# Antibody binding at the C-terminal tail of a RelE/ParE toxin

This site asks a binder to handle greasy and charged surfaces side by side. A helix rich in leucine and arginine runs into a short tail with an aspartate and exposed backbone, while nearby strands and loops mix hydrophobic side chains with glutamates. Burying the nonpolar parts risks leaving the polar ones without water or a partner.

The target is a RelE/ParE family toxin from a type II toxin-antitoxin system of Oxalobacteraceae, and the binder is an antibody Fv. All structures and binding effects here come from a computer model of the interface, not from measurement.

Target sequence: MNIIWTNAARDDVLEIRAYLKRYQSPAFVKKVTEQIRDEAGSLKDWPSKGTYVPELEELQLDQYRELLAGQHRIIFERASEAFYIHIVCHTSRDLEALLRRRLLADA

Starting design: VH: QVQLQQSGPRLVRPSQTLSLTCAISGDSVSSTIVIWSWIRQSPSRGLEWLGRTMYGPKWINDYAVSVKSRITVNPDTSRNQFTLQLNSVTPEDTALYYCARKSLRLGPPEGYRSYWGQGTLVTVSS VL: QSALTQPASVSGSPGQSITISCTGTSSNMGDWLFVSWYQQHPDKAPKVLLYEVSNRASGVSSRFSGSKSGNTASLTISGLQAEDQADYHCSSLADNGDLVFGGGTKLTVL

This is the structural model for those sequences.
């Protein structure tokens, strides 16, 4: 079963890498990046993995699940025969605000 | 099949309140996976988003900054419709008004559909 | 006055490619992900062509593609056809949470 990274999720990871490169060693940036990739990749072996996303449950959008990779949340869904990675964000970030921007970006 | 049918007056006098209705068939205004919006269009300003309402499990409303002090969008579950109320109108509120429906979801385009009403031309004139 | 700047008109011949630009500021276009494009034929409501810069909506031909560089987004139509003659609008989600639109571009197919 394929794991598909959306453009938004790939940009999220690039943003995380850029932030960490300012303050952390190259080895730490690589470790965090690998944690995120490996956790998302684990869905191939454990397709039932993930918990409900509280912020999305409030909107009754219960098709989405999250994984925790160190200090980062990975928001995904299973659609058709693939897993779609939608969001990667630090646990300290206001996910509700981020979701409003992602969900309300057009008419 | 989802359809949006608009109704309301086509002429409103300055300083009065503009009220438009969008009746929904093929869906429920209280659907938890849908956003209901009002957008208008004029030759001088093009398309303008006015506001939206969505249910989850409370009604959540967002309004454009430019009209926030004058606008209300009201869902009506008993009639399966939602309304636009714009107070204290001026001739600059003359426009073609649309209601619209959008799915509340992240990600892939396969489920992305947007439905618009037929449009109501409202003239604000004395 | 529109929050996003589009050319008022663009023209092309059948089979050609054309590009329509949409330029904003860092406060209303700086977020790379939140650009959408709409097609509007005469006397019809707009319909979504692209969302999140480059993703095609359901049923939209692969002749329509999108890109963004800095504060400028672009819609490209390849293999231009007579039915592509329409108005095209861009939108972006501004920092203040408003959905803002361009002034629209009239595409003429010659």
């Amino acid at each position: 079963m394929n794991i598909i990274w959306t453009n938004a999720a790939r940009d999220d990871v690039l943003e995380i890498r850029a932030y960490l490169k300012r303050y952390q060693s190259p080895a730490f940036v690589k470790k965090v990046t690998e944690q995120i990739r490996d956790e998302a990749g684990s869905l191939k072996d454990w397709p039932s993995k993930g918990t409900y996303v509280p912020e999305l449950e409030e909107l009754q959008l219960d098709q989405y699940r999250e994984l925790l990779a160190g200090q980062h949340r990975i928001i995904f869904e299973r659609a058709s025969e693939a897993f779609y990675i939608h969001i990667v964000c630090h646990t300290s970030r206001d996910l509700e605000a981020l979701l409003r921007r992602r969900l309300l970006a057009d008419a | 099949q989802v359809q949006l049918q608009q109704s309301g007056p086509r002429l409103v006098r300055p300083s009065q309140t503009l009220s438009l209705t969008c009746a929904i068939s093929g869906d429920s205004v209280s659907s938890t996976i849908v956003i209901w919006s009002w957008i208008r269009q004029s030759p001088s300003r093009g398309l303008e988003w006015l506001g939206r309402t969505m249910y989850g499990p409370k009604w959540i409303n967002d309004y454009a900054v430019s009209v926030k002090s004058r606008i209300t969008v009201n869902p009506d579950t008993s009639r399966n419709q939602f309304t636009l109320q714009l107070n204290s109108v001026t001739p600059e509120d003359t426009a073609l008004y649309y209601c619209a429906r959008k799915s509340l979801r992240l990600g892939p385009p396969e489920g992305y559909r947007s439905y618009w009403g037929q449009g109501t031309l409202v003239t604000v004139s004395s | 006055q529109s929050a996003l700047t589009q050319p008022a008109s663009v023209s092309g011949s059948p089979g050609q490619s054309i590009t329509i630009s949409c330029t904003g500021t860092s406060s209303n276009m700086g977020d790379w992900l939140f650009v959408s494009w709409y097609q509007q034929h005469p006397d019809k409501a707009p319909k979504v062509l692209l969302y999140e810069v480059s993703n095609r909506a359901s049923g939209v031909s692969s002749r329509f593609s999108g890109s963004k560089s800095g504060n400028t987004a672009s819609l490209t139509i390849s293999g231009l056809q007579a039915e592509d003659q329409a108005d095209y609008h861009c939108s972006s989600l501004a920092d203040n949470g408003d959905l803002v639109f361009g002034g629209g571009t009239k595409l003429t197919v010659l």

Antibody residues carry H: for the heavy chain or L: for the light chain, and target residues have no prefix. Numbering is sequential along each chain and follows no antibody scheme. Each variant is made from the running best and compared with it.

## CDR-H2, CDR-H3 and CDR-L3

Leucine in place of H:Gly56, in CDR-H2, is computed to be unfavorable. The glycine only grazes the target's Leu59, and with leucine the model cannot place the antibody reliably. The loop may need glycine's small size or backbone freedom, though the contacts do not settle this. The starting design remains the running best.

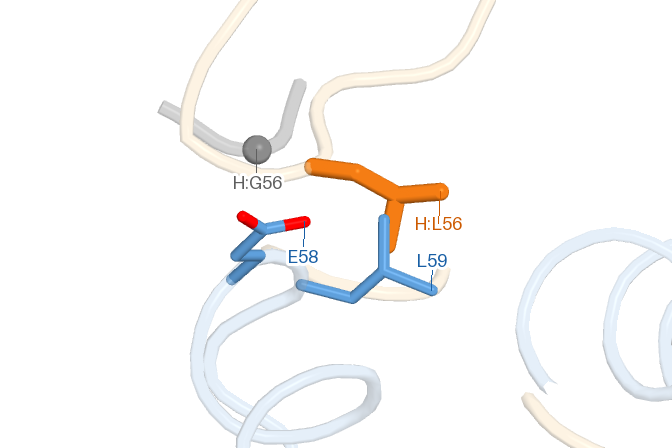
Leucine (orange) in place of H:Gly56 (gray), overlaid on the earlier pose, with the target's Glu58 and Leu59 in blue. Dashes in these pictures mark polar contacts in a single prediction; the text counts only contacts that most of the models share.

With valine in place of H:Leu106, in CDR-H3, the modelled interface deteriorates sharply. The leucine sits in a pocket formed by Tyr64, His86, Ile87, Leu99 and Leu103, and its backbone hydrogen-bonds to Tyr64. The valine variant has no dependable binding geometry. Shorter and branched next to the backbone, valine probably matches the pocket poorly, and leucine stays.

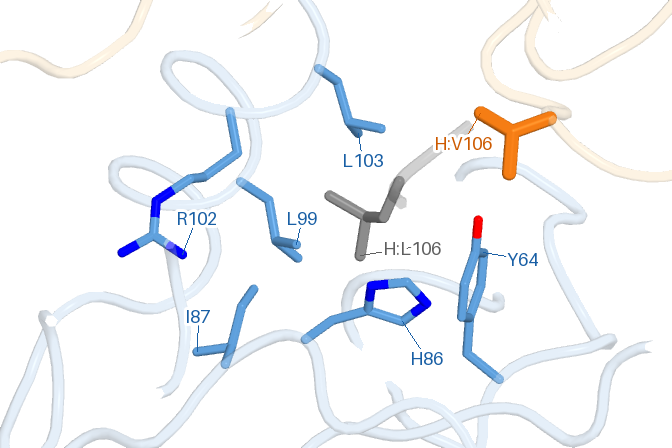
Valine in place of H:Leu106, overlaid on the earlier pose, among the target's Tyr64, His86, Ile87, Leu99 and Leu103.

Threonine in place of L:Gly97, in CDR-L3, leaves the prediction essentially unchanged. Neither residue makes lasting contact with the target, which may explain the tolerance. Elsewhere, H:Ile39 loses its contact with Ala107. The mutation is not carried forward.

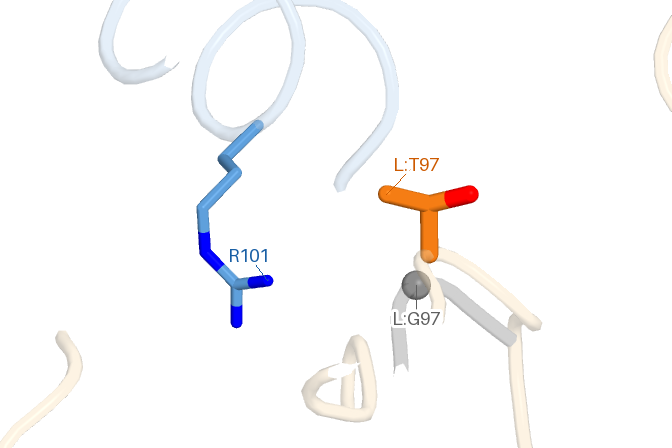
Threonine in place of L:Gly97, with the target's Arg101.

Tyrosine in place of H:Lys102, in CDR-H3, is computed to be strongly unfavorable. The lysine forms a salt bridge with Asp106, hydrogen-bonds to the backbone of Leu103, and lies against Asp106 and Ala107. With tyrosine, the model finds no convincing arrangement of the complex. A bulky neutral ring is presumably a poor substitute for a flexible cation beside this acidic tail, and lysine is retained.

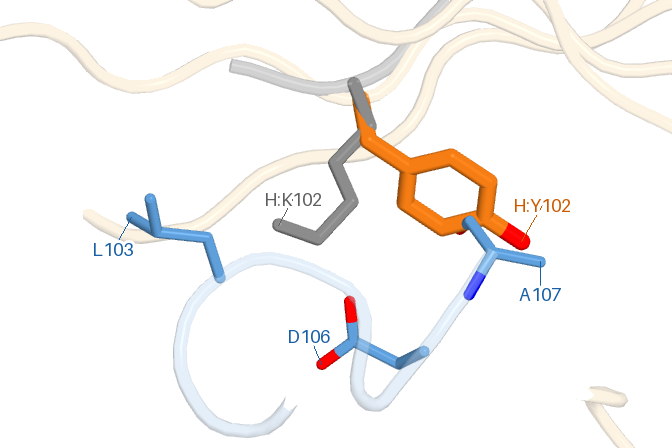
Tyrosine in place of H:Lys102, overlaid on the earlier pose, beside the target's Leu103, Asp106 and Ala107.

## The arginine-rich helix, the pocket and the Gln60 loop

The modelled interface improves with aspartate in place of L:Trp32, in CDR-L1. The tryptophan has no stable partner on the target, whereas the aspartate forms a salt bridge with Arg101. In addition, H:Arg52 gains a hydrogen bond to the Leu104 backbone, H:Pro108 meets Thr6, and L:Leu99 meets Ala105. A small polar residue plausibly suits this charged surface better than an idle aromatic ring. This variant becomes the running best.

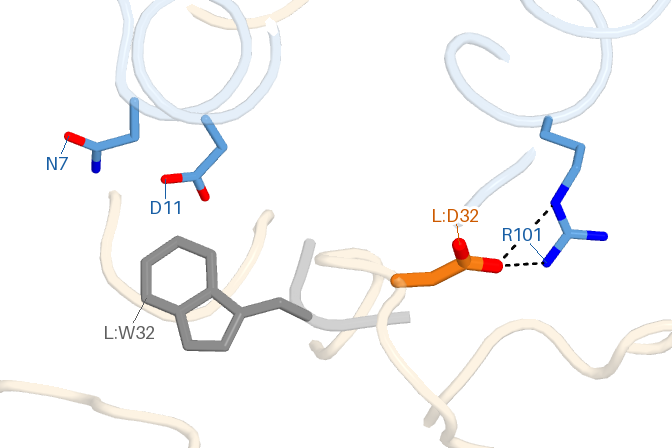
Aspartate in place of L:Trp32, with the target's Asn7, Asp11 and Arg101.

Tryptophan in place of H:Leu106 is computed to be highly unfavorable. Leucine's seat between Tyr64, His86, Ile87 and the helix leucines gives way to a complex the model cannot resolve with confidence. Since both a smaller and a larger hydrophobic residue fare badly, the pocket seems to select for shape as well as greasiness. Leucine again stays.

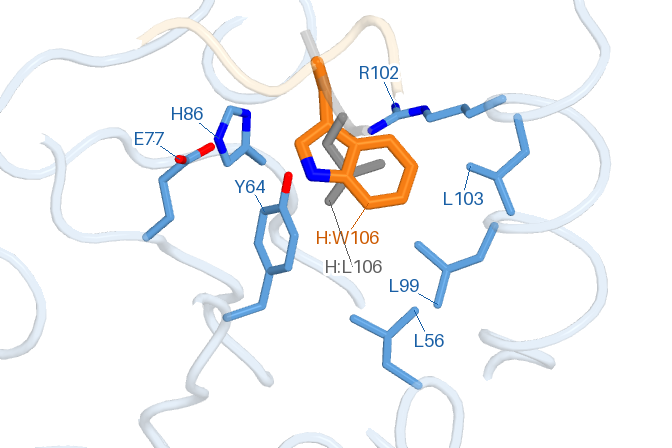
Tryptophan in place of H:Leu106, with target residues including Tyr64, Glu77, His86, Leu99 and Leu103.

With leucine in place of H:Thr32, in CDR-H1, the modelled interface deteriorates greatly. Threonine rests against Gln60, while leucine only brushes Leu59 and Gln60. Packing is also lost between H:Met54 and Leu104, H:Leu104 and Leu61, and H:Pro108 and Thr6. The larger side chain may disturb how the neighboring heavy-chain loops sit, and it is not kept.

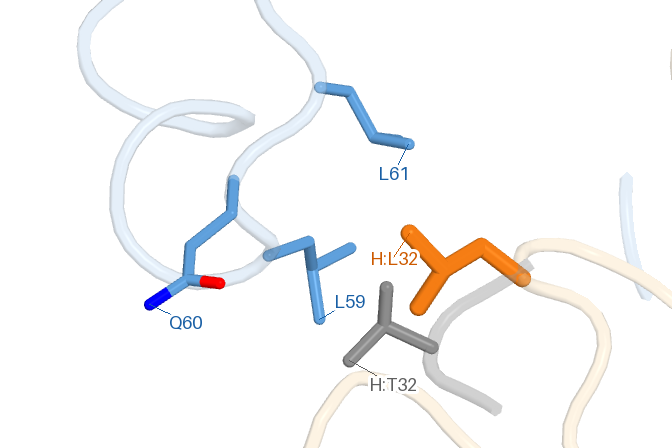
Leucine in place of H:Thr32, near the target's Leu59, Gln60 and Leu61.

Glutamate in place of L:Ala94, in CDR-L3, is computed to be unfavorable. Alanine makes only marginal contact with Arg101. The glutamate hydrogen-bonds to that arginine through its backbone, but its acidic side chain forms no salt bridge. Meanwhile H:Pro108 leaves Thr6, and L:Ser54 loses a hydrogen bond to Asn7. These losses may outweigh the new bond, and alanine remains.

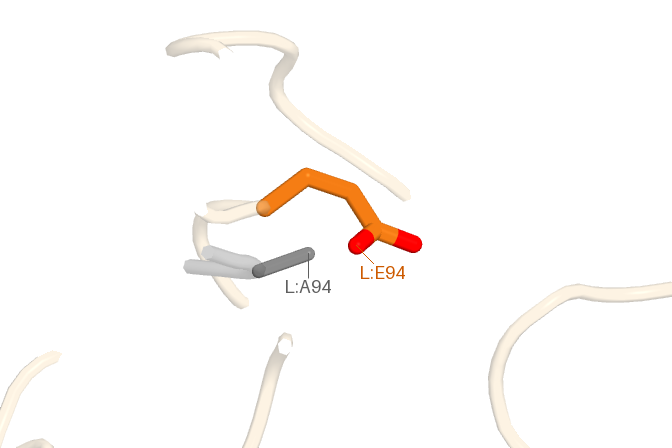
Glutamate in place of L:Ala94, with no target residue close enough to be drawn.

## CDR-L1 along the helix

Valine in place of L:Phe34 is computed to be favorable. The phenylalanine spans Arg101, Arg102 and Ala105, while valine touches only Arg102. Elsewhere, H:Arg105 gains a hydrogen bond to Tyr64, H:Pro109 reaches Glu77, and H:Trp116 reaches Ala107. In exchange, H:Thr32 parts from Gln60, and the target's Leu104 loses its packing with H:Ile35 and its backbone hydrogen bond with H:Arg52. The local contacts alone do not explain the gain, but the smaller residue may let the whole Fv settle differently. Valine joins L:Asp32 in the running best.

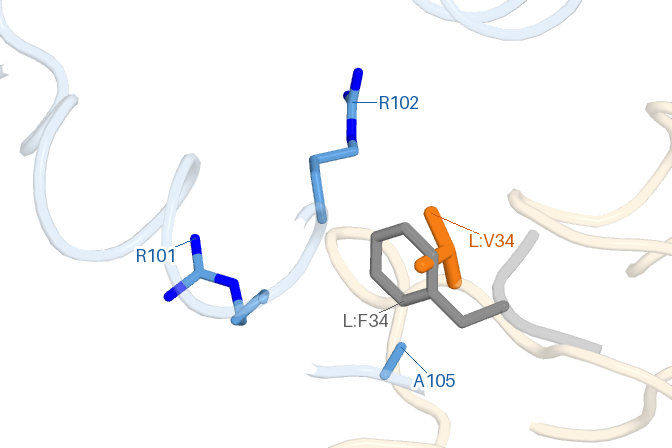
Valine in place of L:Phe34, with the target's Arg101, Arg102 and Ala105.

Glutamine in place of L:Asp32 is computed to be roughly neutral. In the running best, the aspartate forms salt bridges with Arg93 and Arg101 but also lies near the like-charged Glu15. Glutamine merely skims Asp11, and L:Asp31 takes up a salt bridge with Arg101. L:Leu33 shifts from Arg101 to Ala8, L:Val34 shifts from Arg102 to Ala105, and H:Arg105 loses its bond to Tyr64. A charge at this position thus seems dispensable, perhaps because a neighbor can supply it, and the earlier gain may owe much to removing tryptophan. Aspartate is kept.

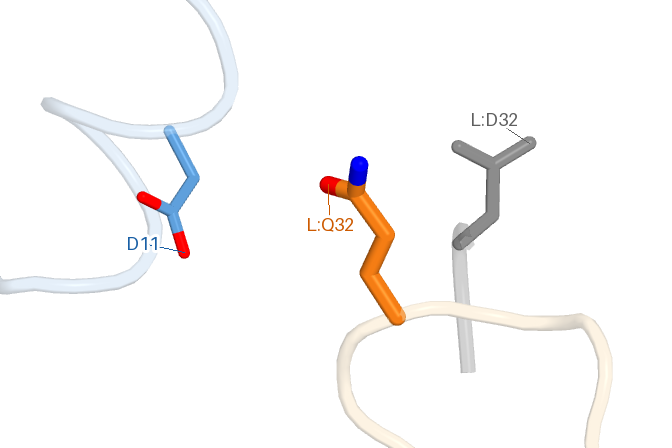
Glutamine in place of L:Asp32, with the earlier binder overlaid on the new pose, near the target's Asp11.

## The strands and the C-terminal tail

The modelled interface holds about level with serine in place of H:Pro109, in CDR-H3. Proline lies across the strand residues Glu77, Ala79 and Tyr84, and serine keeps only Tyr84. H:Pro108 gains contact with Thr6, while the hydrogen bond from H:Arg105 to Tyr64 disappears. The ring's wider contact appears to add little overall, but proline stays in the running best.

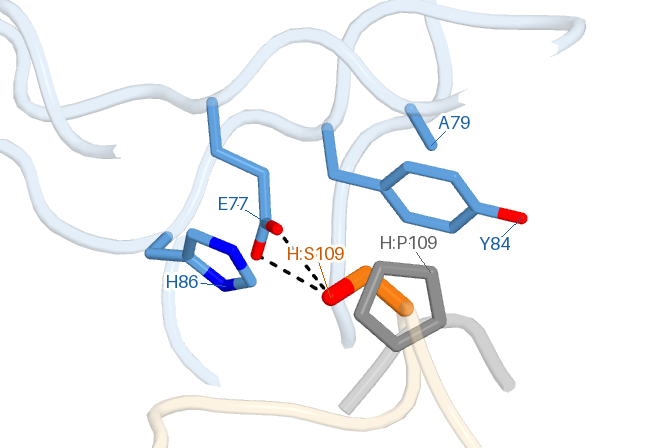
Serine in place of H:Pro109, with the target's Glu77, Ala79, Tyr84 and His86.

Phenylalanine in place of L:Ser91, in CDR-L3, makes the modelled interface deteriorate severely. Serine hydrogen-bonds to the backbone of Ala105, whereas the ring presses against Ala105, Asp106 and Ala107. New hydrogen bonds link H:Arg52 to the Leu104 backbone, the L:Asp32 backbone to Arg101, and L:Tyr38 to Asp106. However, the salt bridge from H:Lys102 to Asp106 is lost, as are the contacts of H:Ile39 with Ala107 and H:Arg105 with Tyr64. The added bulk probably disrupts the polar network around the tail, and serine is retained.

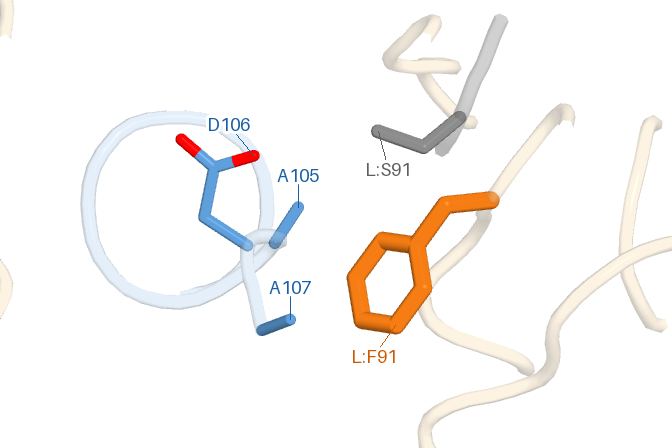
Phenylalanine in place of L:Ser91, beside the target's Ala105, Asp106 and Ala107.

Asparagine in place of H:Lys102 is computed to be unfavorable. It scarcely reaches Asp106 and Ala107, giving up both the salt bridge and the hydrogen bond to the Leu103 backbone. L:Tyr38 gains a hydrogen bond to Asp106 and L:Asp95 pairs with Arg101, but H:Arg105 loses its bond to Tyr64, and H:Pro109 leaves Glu77 and Ala79. Together with the tyrosine result, this suggests that the position needs lysine's reach and positive charge. The running best is unchanged.

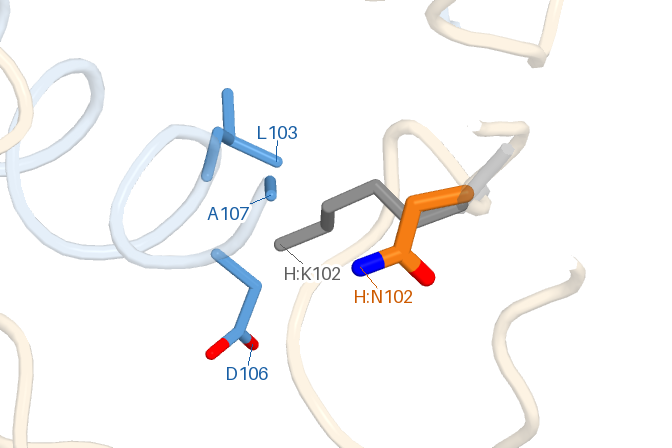
Asparagine in place of H:Lys102, with the target's Leu103, Asp106 and Ala107.

## CDR-H2 and the Glu57 to Gln60 segment

With lysine in place of H:Pro57, the modelled interface improves. Proline contacts only Gln60. Lysine lies along Glu57, Glu58 and Gln60 and forms a salt bridge with Glu57, while its backbone hydrogen-bonds to Gln60 and to the backbone of Glu58. Elsewhere, H:Asp62 gains a salt bridge with Arg100, and H:Leu104 meets Leu59. The benefit may come both from a cation beside the glutamates and from the backbone NH that proline lacks. The mutation is carried forward.

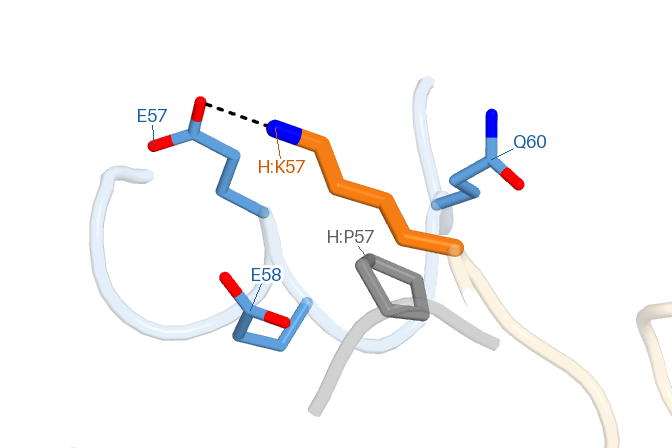
Lysine in place of H:Pro57, with the earlier binder overlaid on the new pose, beside the target's Glu57, Glu58 and Gln60.

## The whole interface

The best design overall combines L:Asp32, L:Val34 and H:Lys57. Its interface is modelled with confidence and is computed to be far more favorable than that of the starting design.

Its sequence: VH: QVQLQQSGPRLVRPSQTLSLTCAISGDSVSSTIVIWSWIRQSPSRGLEWLGRTMYGKKWINDYAVSVKSRITVNPDTSRNQFTLQLNSVTPEDTALYYCARKSLRLGPPEGYRSYWGQGTLVTVSS VL: QSALTQPASVSGSPGQSITISCTGTSSNMGDDLVVSWYQQHPDKAPKVLLYEVSNRASGVSSRFSGSKSGNTASLTISGLQAEDQADYHCSSLADNGDLVFGGGTKLTVL

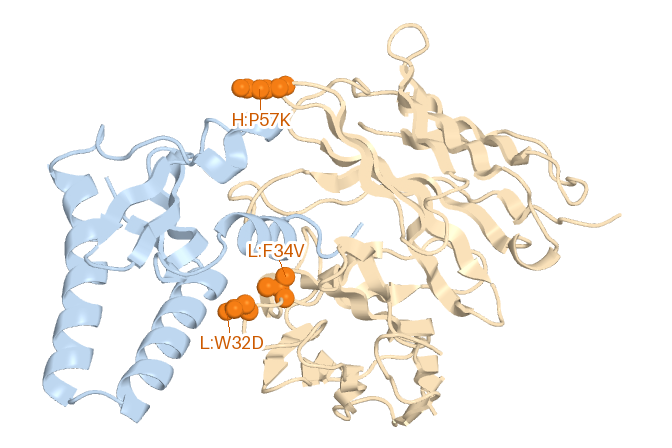
The whole final complex, with the target in pale blue, the antibody in pale orange, and side chains that differ from the start as orange spheres.

The predictions favor a binder that holds the tail with polar groups and fills the adjacent pocket precisely. At the tail, that means a long cation, H:Lys102, against Asp106, and a small hydrogen-bond partner, L:Ser91, at the Ala105 backbone. H:Tyr112 and L:Ser36 also bond to Asp106, and H:Ser114, H:Trp116 and L:Tyr38 to the Ala107 backbone, though no variant tests them. In the pocket by Tyr64, His86, Ile87 and Leu103, H:Leu106 is strongly preferred to valine or tryptophan.

Around this core, the predictions favor lysine at H:57 facing the glutamates, a polar residue of modest size at L:32, and a compact hydrophobic one at L:34. They argue against extra bulk at H:Gly56, H:Thr32 or L:Ser91, against glutamate at L:94, and against trading the tail's salt bridge for more packing.